# Substitutions in a nanobody against a DUF2533 protein

The starting design is a nanobody (VHH) set against the helices and a loop of a DUF2533 domain-containing protein from Bacillales.

Target sequence: MSVHHALTEHAKKLNTRITRFLELDAKREAFIEEALSLSKAGKAFSTEKINEVTEEINQLARQGIVPSRKLVTAEMVEEYAGRTK

Starting nanobody: QVQLVESGGGLVQAGGSLRLSCAASGLFILLANMAWFRRAPGKEREFVAAIRVSSGSTYYADSVKGRFTISRDHAKNTVSLQMNSLRPEDTAVYYCAADLSGSYLAHDSDDAYDYWGQGTRVTVSA

The predicted pose of the binder on its target:
Amino acid sequence: MSVHHALTEHAKKLNTRITRFLELDAKREAFIEEALSLSKAGKAFSTEKINEVTEEINQLARQGIVPSRKLVTAEMVEEYAGRTK
Amino acid sequence: QVQLVESGGGLVQAGGSLRLSCAASGLFILLANMAWFRRAPGKEREFVAAIRVSSGSTYYADSVKGRFTISRDHAKNTVSLQMNSLRPEDTAVYYCAADLSGSYLAHDSDDAYDYWGQGTRVTVSA
């Protein structure tokens, strides 16, 4: 395997990882918005879907380049939903 | 080491425009939630605008909605704030902020952002 072939394969892996991170982070964001909307309406919500995606993001982050995300608790959702904005 | 450096501030007459720029080093803005905050003399820092890393969704404080536009340039690794129809009330030091930790729950809270620039001063004269 030549040096230029190895560099090309490395670049493909990084691009795939970044693309997957962006997909997962958008999905996580959508689940957070859903939970906030339910909380603001005084309805039951869950952080389970948020944190399933968060764990998937964090698996990618172990490989480097992409950032990790914090797990989201129900208390965090309630606090932010209760803020004026 | 992450650094955010704002530029483009200055003195402008009411009704005028300015474009602020924030150059990032030590992070890729395509992987970070980015925002602008401002602090007027004697006041607390307040949210101005945010852009989400993955969705590209933008958010604006009510006081600037329709006048300010946040945007990103991945090639230059910069985030910008286009400020139109400026008012004396927009006079402030403007700060660029980045969220890499994923404290997304409150895009308009300053505790959601890990990294901050030193600011650029905007003065809008009557």

Every structure and outcome here is computed rather than measured, so the effects are plausible but untested. Residues are numbered sequentially along each chain, without an antibody numbering scheme.

All three binding loops reach the target. In CDR1, L31 rests against the target's F21, V66 and P67. In CDR2, R52 and S55 engage the target's E29, while S54 lies against its L22, D25 and A26. In CDR3, the backbone hydrogen-bonds to the target's R28 and R69, and Y104, L105 and A106 cover a helical surface that includes its I32, E33, M76 and Y80.

Each variant is made from and compared with the incumbent, the best design so far.

## L100V

What happens when a CDR3 leucine is shortened to valine?

L100V is predicted to leave stability about the same, so the starting design remains the incumbent. Either residue hydrogen-bonds to the target's R69 through its backbone, which may explain why the shorter side chain is tolerated. The binder's L105 loses contact with the target's M76 at no apparent cost.

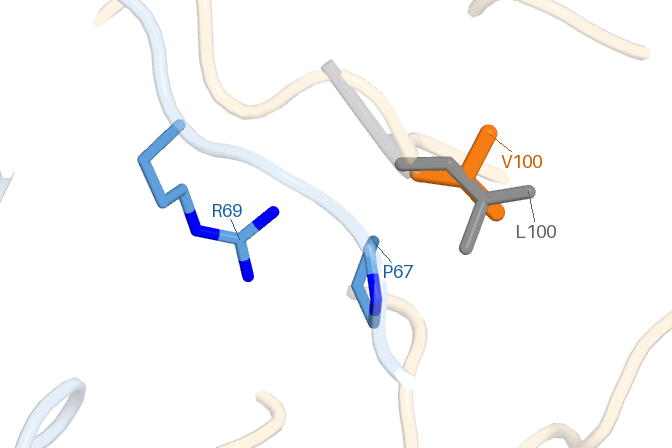
L100V, with the old side chain in gray, the new one in orange and the target's P67 and R69 in blue. The close-ups each come from a single predicted structure, whose polar contacts are dashed; some don't hold up in repeat predictions, and the text doesn't count them.

## Y104R

How does arginine compare with tyrosine at position 104 of CDR3?

Y104R makes no appreciable difference to predicted stability and is not kept. The tyrosine lies against the target's E29, I32 and E33 and hydrogen-bonds to both glutamates, whereas the arginine finds no lasting partner. The binder's L105 gains contact with the target's V77, but the contacts do not fully explain why the loss is so well tolerated.

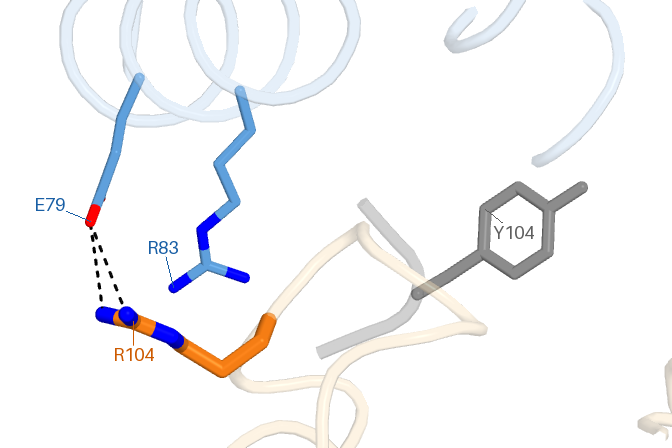
Y104R with the target's E79 and R83, the old binder laid onto the new pose.

## S54K

What does lysine do in place of a CDR2 serine?

S54K is predicted to destabilize the complex and is dropped. The serine sits against the target's L22, D25 and A26, hydrogen-bonding to D25 and to the backbone of A26. With lysine, the binder cannot be placed reliably. A positive charge would seem to suit this acidic neighborhood, and there are no dependable new contacts to explain the result.

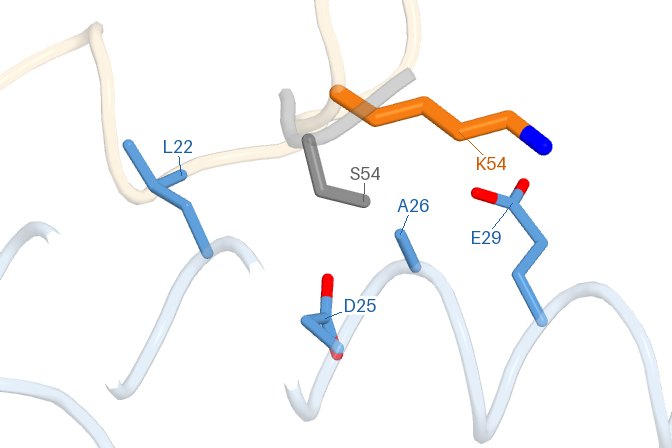
S54K with the target's L22, D25, A26 and E29.

## S109R

What follows when S109, in CDR3, becomes arginine?

S109R is predicted to stabilize the complex, and this variant becomes the incumbent. The serine only grazes the target's R83. Arginine forms a salt bridge with the target's E79 and lies against R83, despite their like charges.

The binder's L105 also gains contacts with the target's L36 and V77, plus a backbone hydrogen bond to its R83. The salt bridge and the closer seating of the loop probably outweigh any repulsion.

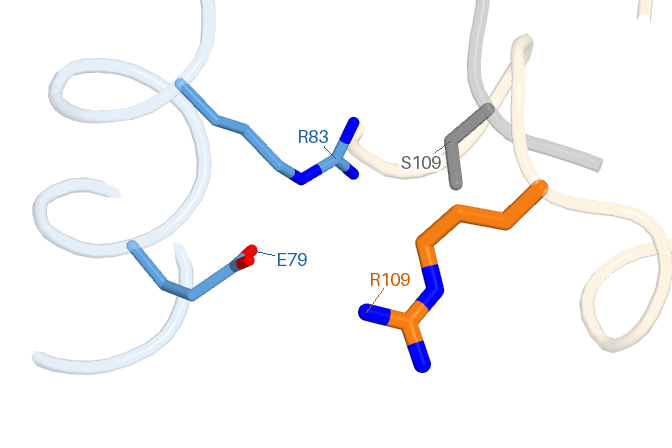
S109R with the target's E79 and R83.

## H107W

How does a larger ring fare at position 107 of CDR3?

H107W destabilizes the modelled complex, so histidine stays. Both residues touch and hydrogen-bond to the target's Y80, so tryptophan's bulk brings no new partner. Elsewhere, the binder's S54 loses its hold on the target's D25, and the binder's R109 no longer rests against the target's R83. The larger ring may shift how the whole nanobody sits.

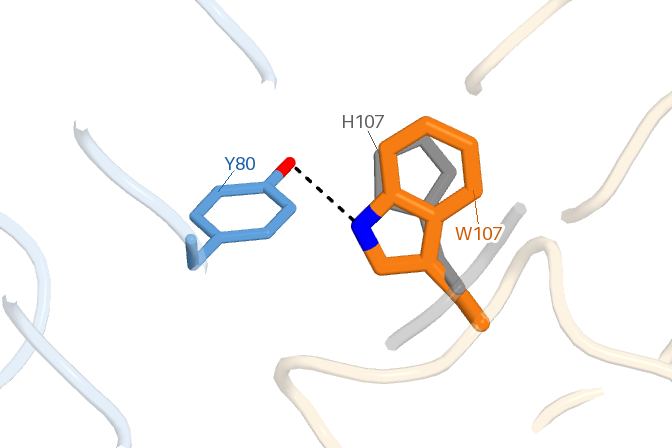
H107W with the target's Y80.

## L31F

What if the leucine at position 31 of CDR1 becomes aromatic?

L31F is predicted to stabilize the complex and joins S109R in the incumbent. Before the substitution, the leucine touches the target's F21 and P67. Phenylalanine keeps these, reaches the target's I18 and V66, and makes a backbone hydrogen bond to its R69. The broad ring seems to fill this hydrophobic patch between helix and loop more completely.

In CDR3, S101 gains a backbone hydrogen bond to the target's K70, as does G102 to the target's R28. The binder's S54, however, lets go of the target's D25.

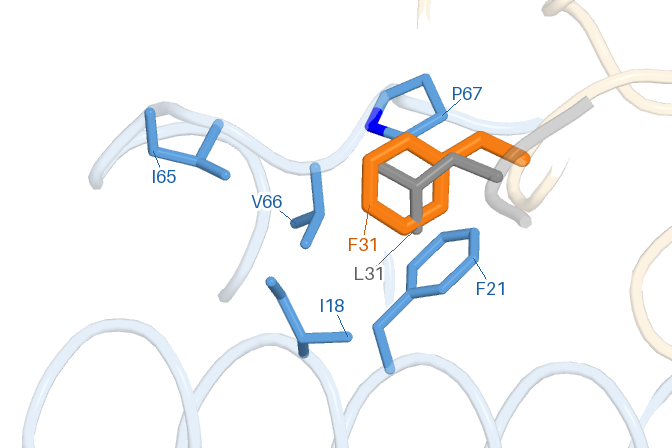
L31F with the target's I18, F21, I65, V66 and P67.

## D108M

What comes of exchanging a CDR3 aspartate for methionine?

D108M is expected to destabilize the complex and is set aside. The aspartate forms a salt bridge with the target's R83, while the uncharged methionine makes no persistent contact. The backbone hydrogen bond from the binder's L105 to that arginine also disappears, suggesting that the aspartate helps hold it in position.

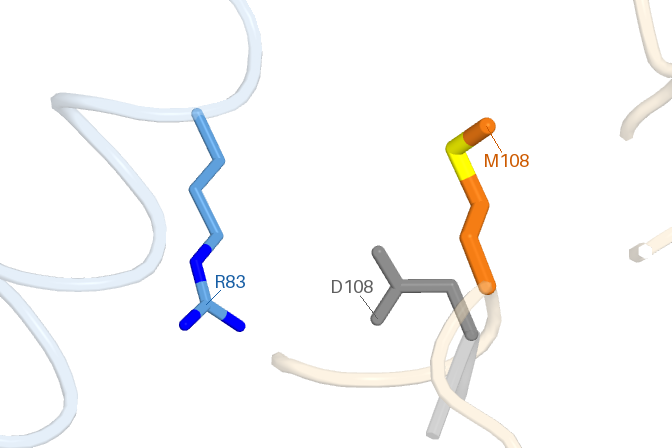
D108M with the target's R83.

## S101G

Does it matter whether position 101 of CDR3 has a side chain?

S101G leaves predicted stability essentially unchanged, and the incumbent keeps its serine. Glycine gives up the serine's packing against the target's K70 but preserves the hydrogen bond between their backbones. That main-chain pairing appears to be the more useful part of the contact.

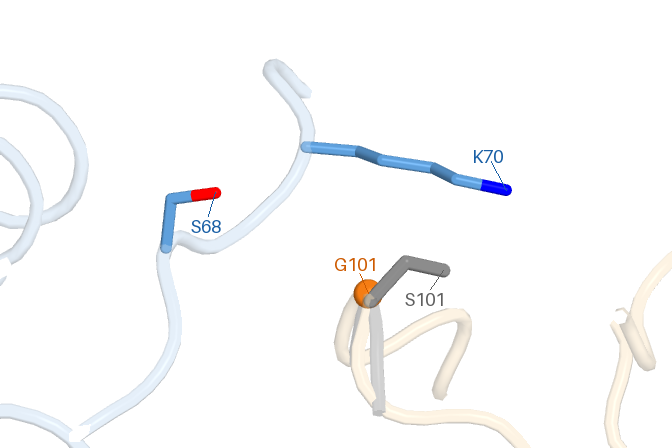
S101G with the target's S68 and K70.

## D108L

How does a branched hydrophobic residue do at position 108?

D108L is predicted to destabilize the complex, so the aspartate remains. Leucine cannot form the salt bridge with the target's R83 and only brushes its Y80. Although the binder's Y104 gains contact with that tyrosine, the binder's L105 loses the target's M76 and V77 and its hydrogen bond to R83. Taken with D108M, this points to a need for negative charge here.

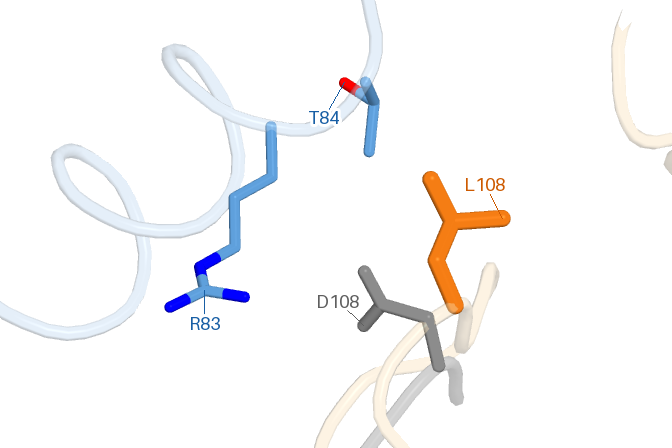
D108L with the target's R83 and T84.

## S101I

What is the effect of isoleucine at position 101?

S101I destabilizes the computed complex and is not carried forward. Isoleucine still touches the target's K70, but its backbone hydrogen bond moves from K70 to R69. The binder's L100 and G102 lose their backbone bonds to the target's R69 and R28, respectively. A regained bond between the binder's S54 and the target's D25 apparently cannot compensate. The branched side chain may push this stretch of CDR3 out of alignment.

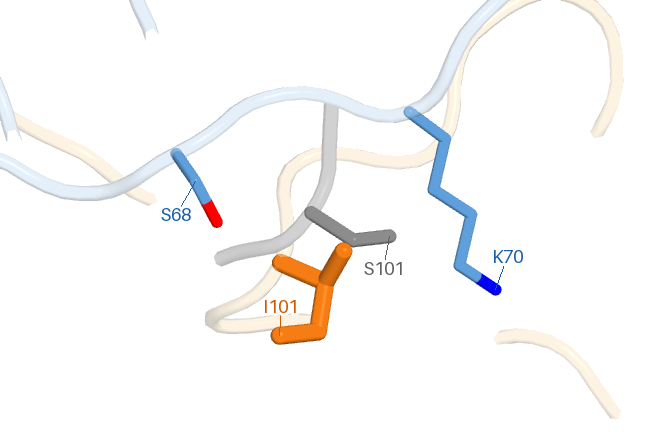
S101I with the target's S68 and K70.

## R109S

What happens if position 109 returns to serine?

R109S is predicted to destabilize the complex greatly, and arginine is retained. The salt bridge to the target's E79 vanishes, leaving only a faint contact with its R83. The binder's L105 loses the target's V77 and its backbone bond to R83, while the binder's Y104 loses packing against the target's E33. This reverses much of what S109R brought and suggests that the arginine supports neighboring CDR3 contacts.

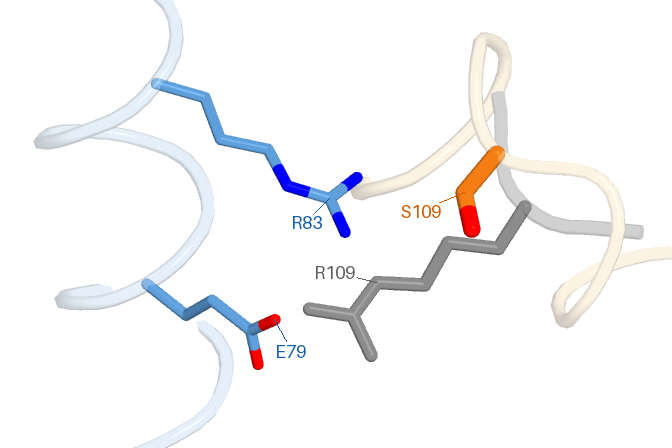
R109S with the target's E79 and R83.

## R109D

How does the interface respond to the opposite charge at position 109?

With R109D, the prediction is a destabilized complex, and the incumbent stands. Aspartate trades the salt bridge with the target's E79 for one with its R83, removing a like-charge pairing. Yet the binder's Y104 comes away from the target's I32, and the binder's L105 loses its links to the target's V77 and R83. A favorable local pairing seems insufficient when the rest of the loop sits less well.

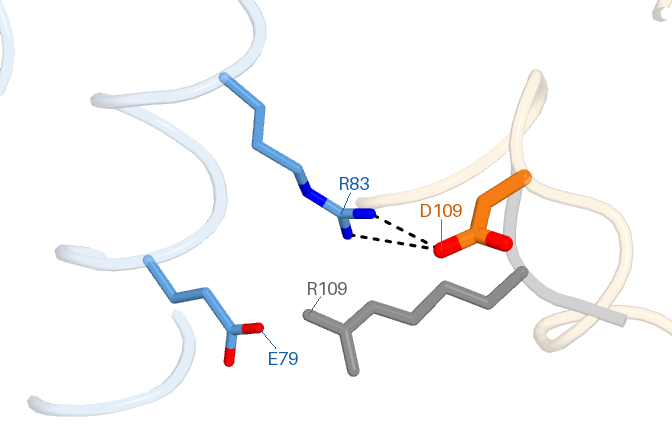
R109D with the target's E79 and R83.

## R109K

Are lysine and arginine interchangeable at position 109?

R109K is predicted to destabilize the complex and is discarded. Lysine lies against the target's R83 without bridging to its E79, and the binder's Y104 loses both its hydrogen bond and its packing with the target's E33. Positive charge alone appears inadequate here, perhaps because arginine's longer reach and broad guanidinium group also matter.

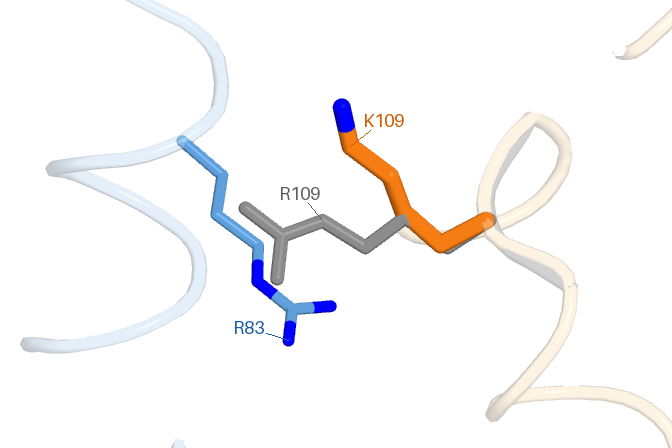
R109K with the target's R83, the old binder laid onto the new pose.

## F31D

What does an acidic residue do at position 31 of CDR1?

F31D is expected to destabilize the complex severely, so phenylalanine stays. The ring contacts the target's I18, F21, V66 and P67, whereas the aspartate variant yields no trustworthy binding arrangement. A small charged group probably leaves this hydrophobic patch unfilled and would be costly to bury away from water.

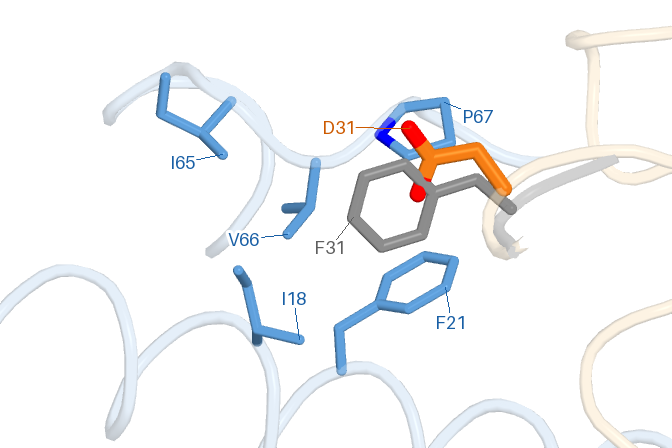
F31D laid onto the earlier design's pose, with the target's I18, F21, I65, V66 and P67.

## L30Y

How does an aromatic residue fare next door, at position 30?

L30Y strongly destabilizes the modelled complex and is rejected. Leucine and tyrosine both rest against the target's L22, and nothing else is gained or lost, so the contacts do not account for the effect. Tyrosine's bulk or hydroxyl might disturb CDR1, but that is conjecture.

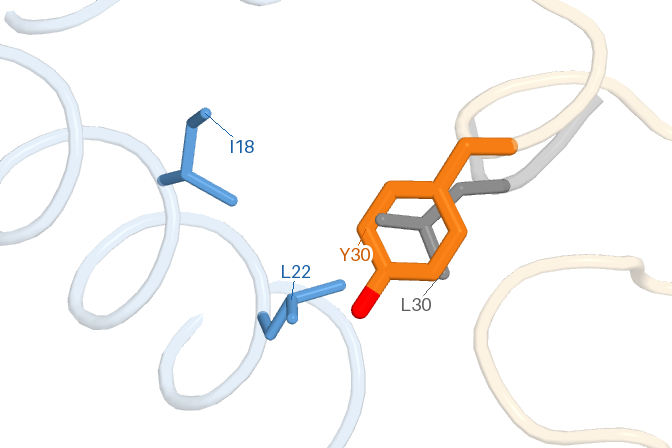
L30Y with the target's I18 and L22.

## S101Y

What changes with tyrosine at position 101?

S101Y is predicted to destabilize the complex, leaving the incumbent in place. The serine's packing and backbone pairing with the target's K70 give way to a backbone bond with its R69. As with isoleucine, the binder's S54 regains the target's D25, but the binder's G102 loses the target's R28, and Y104 loses packing against the target's E33. Since glycine is tolerated and both larger residues are not, size is the likely constraint.

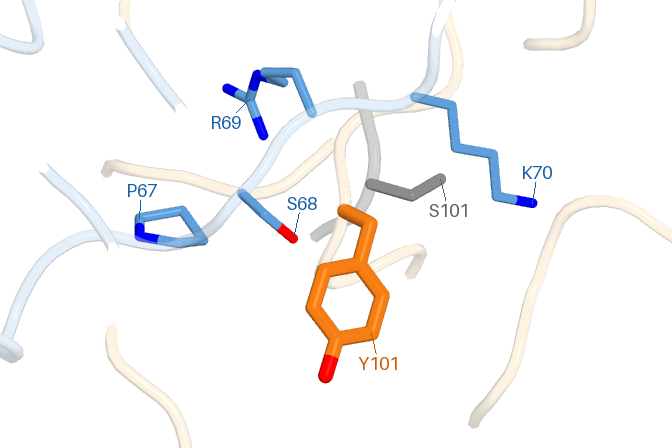
S101Y with the target's P67, S68, R69 and K70.

## S54R

What does arginine do at position 54 of CDR2?

S54R is predicted to stabilize the complex and enters the incumbent. By this stage the serine only skims the target's L22 and D25. Arginine lies along the target's L22, D25 and A26 and forms salt bridges with its D25 and E29. The binder's F31 also reaches the target's L22, and the binder's S103 hydrogen-bonds to the target's K70.

Arginine's ability to span these acidic residues may set it apart from lysine. However, S54K was made in the starting design, so the comparison is indirect.

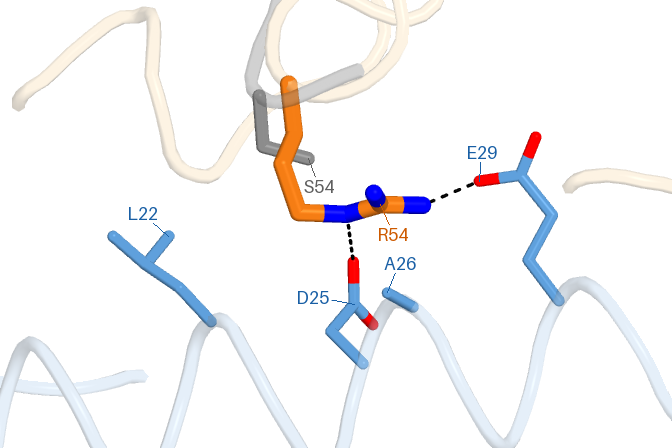
S54R with the target's L22, D25, A26 and E29.

## Y104T

What if the tyrosine at position 104 becomes threonine?

Y104T is predicted to destabilize the complex sharply, and tyrosine is kept. Its ring lies against the target's I32 and E33, with a hydrogen bond to E33, while threonine holds no consistent contact. The binder's L105 loses its backbone bond to the target's R83, though the binder's A106 gains the target's Y80. Because Y104R also lost the tyrosine's contacts without penalty, threonine's short, branched shape or the changed surrounding design may contribute.

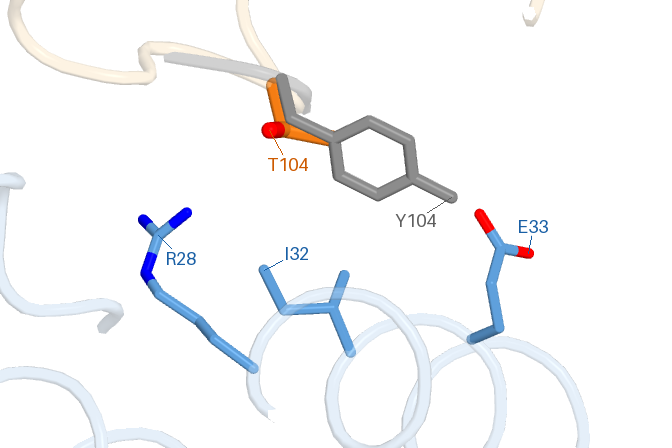
Y104T with the target's R28, I32 and E33.

## The resulting design: L31F, S54R and S109R

The best design overall carries these three substitutions. It is predicted to form a far more stable complex than the starting nanobody, and its interface is modelled with confidence.

Final sequence: QVQLVESGGGLVQAGGSLRLSCAASGLFILFANMAWFRRAPGKEREFVAAIRVRSGSTYYADSVKGRFTISRDHAKNTVSLQMNSLRPEDTAVYYCAADLSGSYLAHDRDDAYDYWGQGTRVTVSA

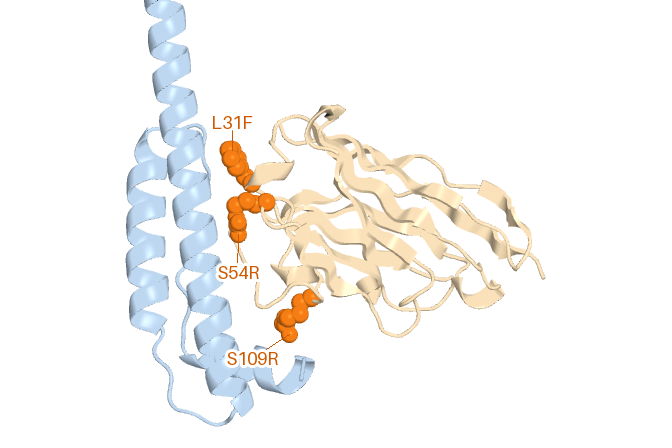
The whole final complex, with the target in pale blue, the binder in pale orange and the side chains changed by L31F, S54R and S109R as orange spheres.

## What does this target want from a binder?

The predictions favor a large hydrophobic ring at binder position 31, covering the target's I18, F21, L22, V66 and P67, with leucine kept at position 30. In CDR2, they favor arginine at 54, which together with R52 meets the target's acidic D25, E29 and E33.

In CDR3, a small residue at 101 preserves backbone pairing with the target's K70. The binder's Y104, L105 and H107 cover the target's I32, M76, V77 and Y80, and aspartate at 108 pairs with the target's R83. Arginine is the best residue tried at 109, although its salt bridge to the target's E79 is absent from the final model, so that bond may not be its whole contribution.

The predictions argue against aspartate at binder position 31, tyrosine at 30, bulk at 101, threonine at 104, tryptophan at 107 and hydrophobic replacements at 108. They also disfavor lysine at 54 and 109 in the designs where it was tried, suggesting that a side chain's shape counts along with its charge.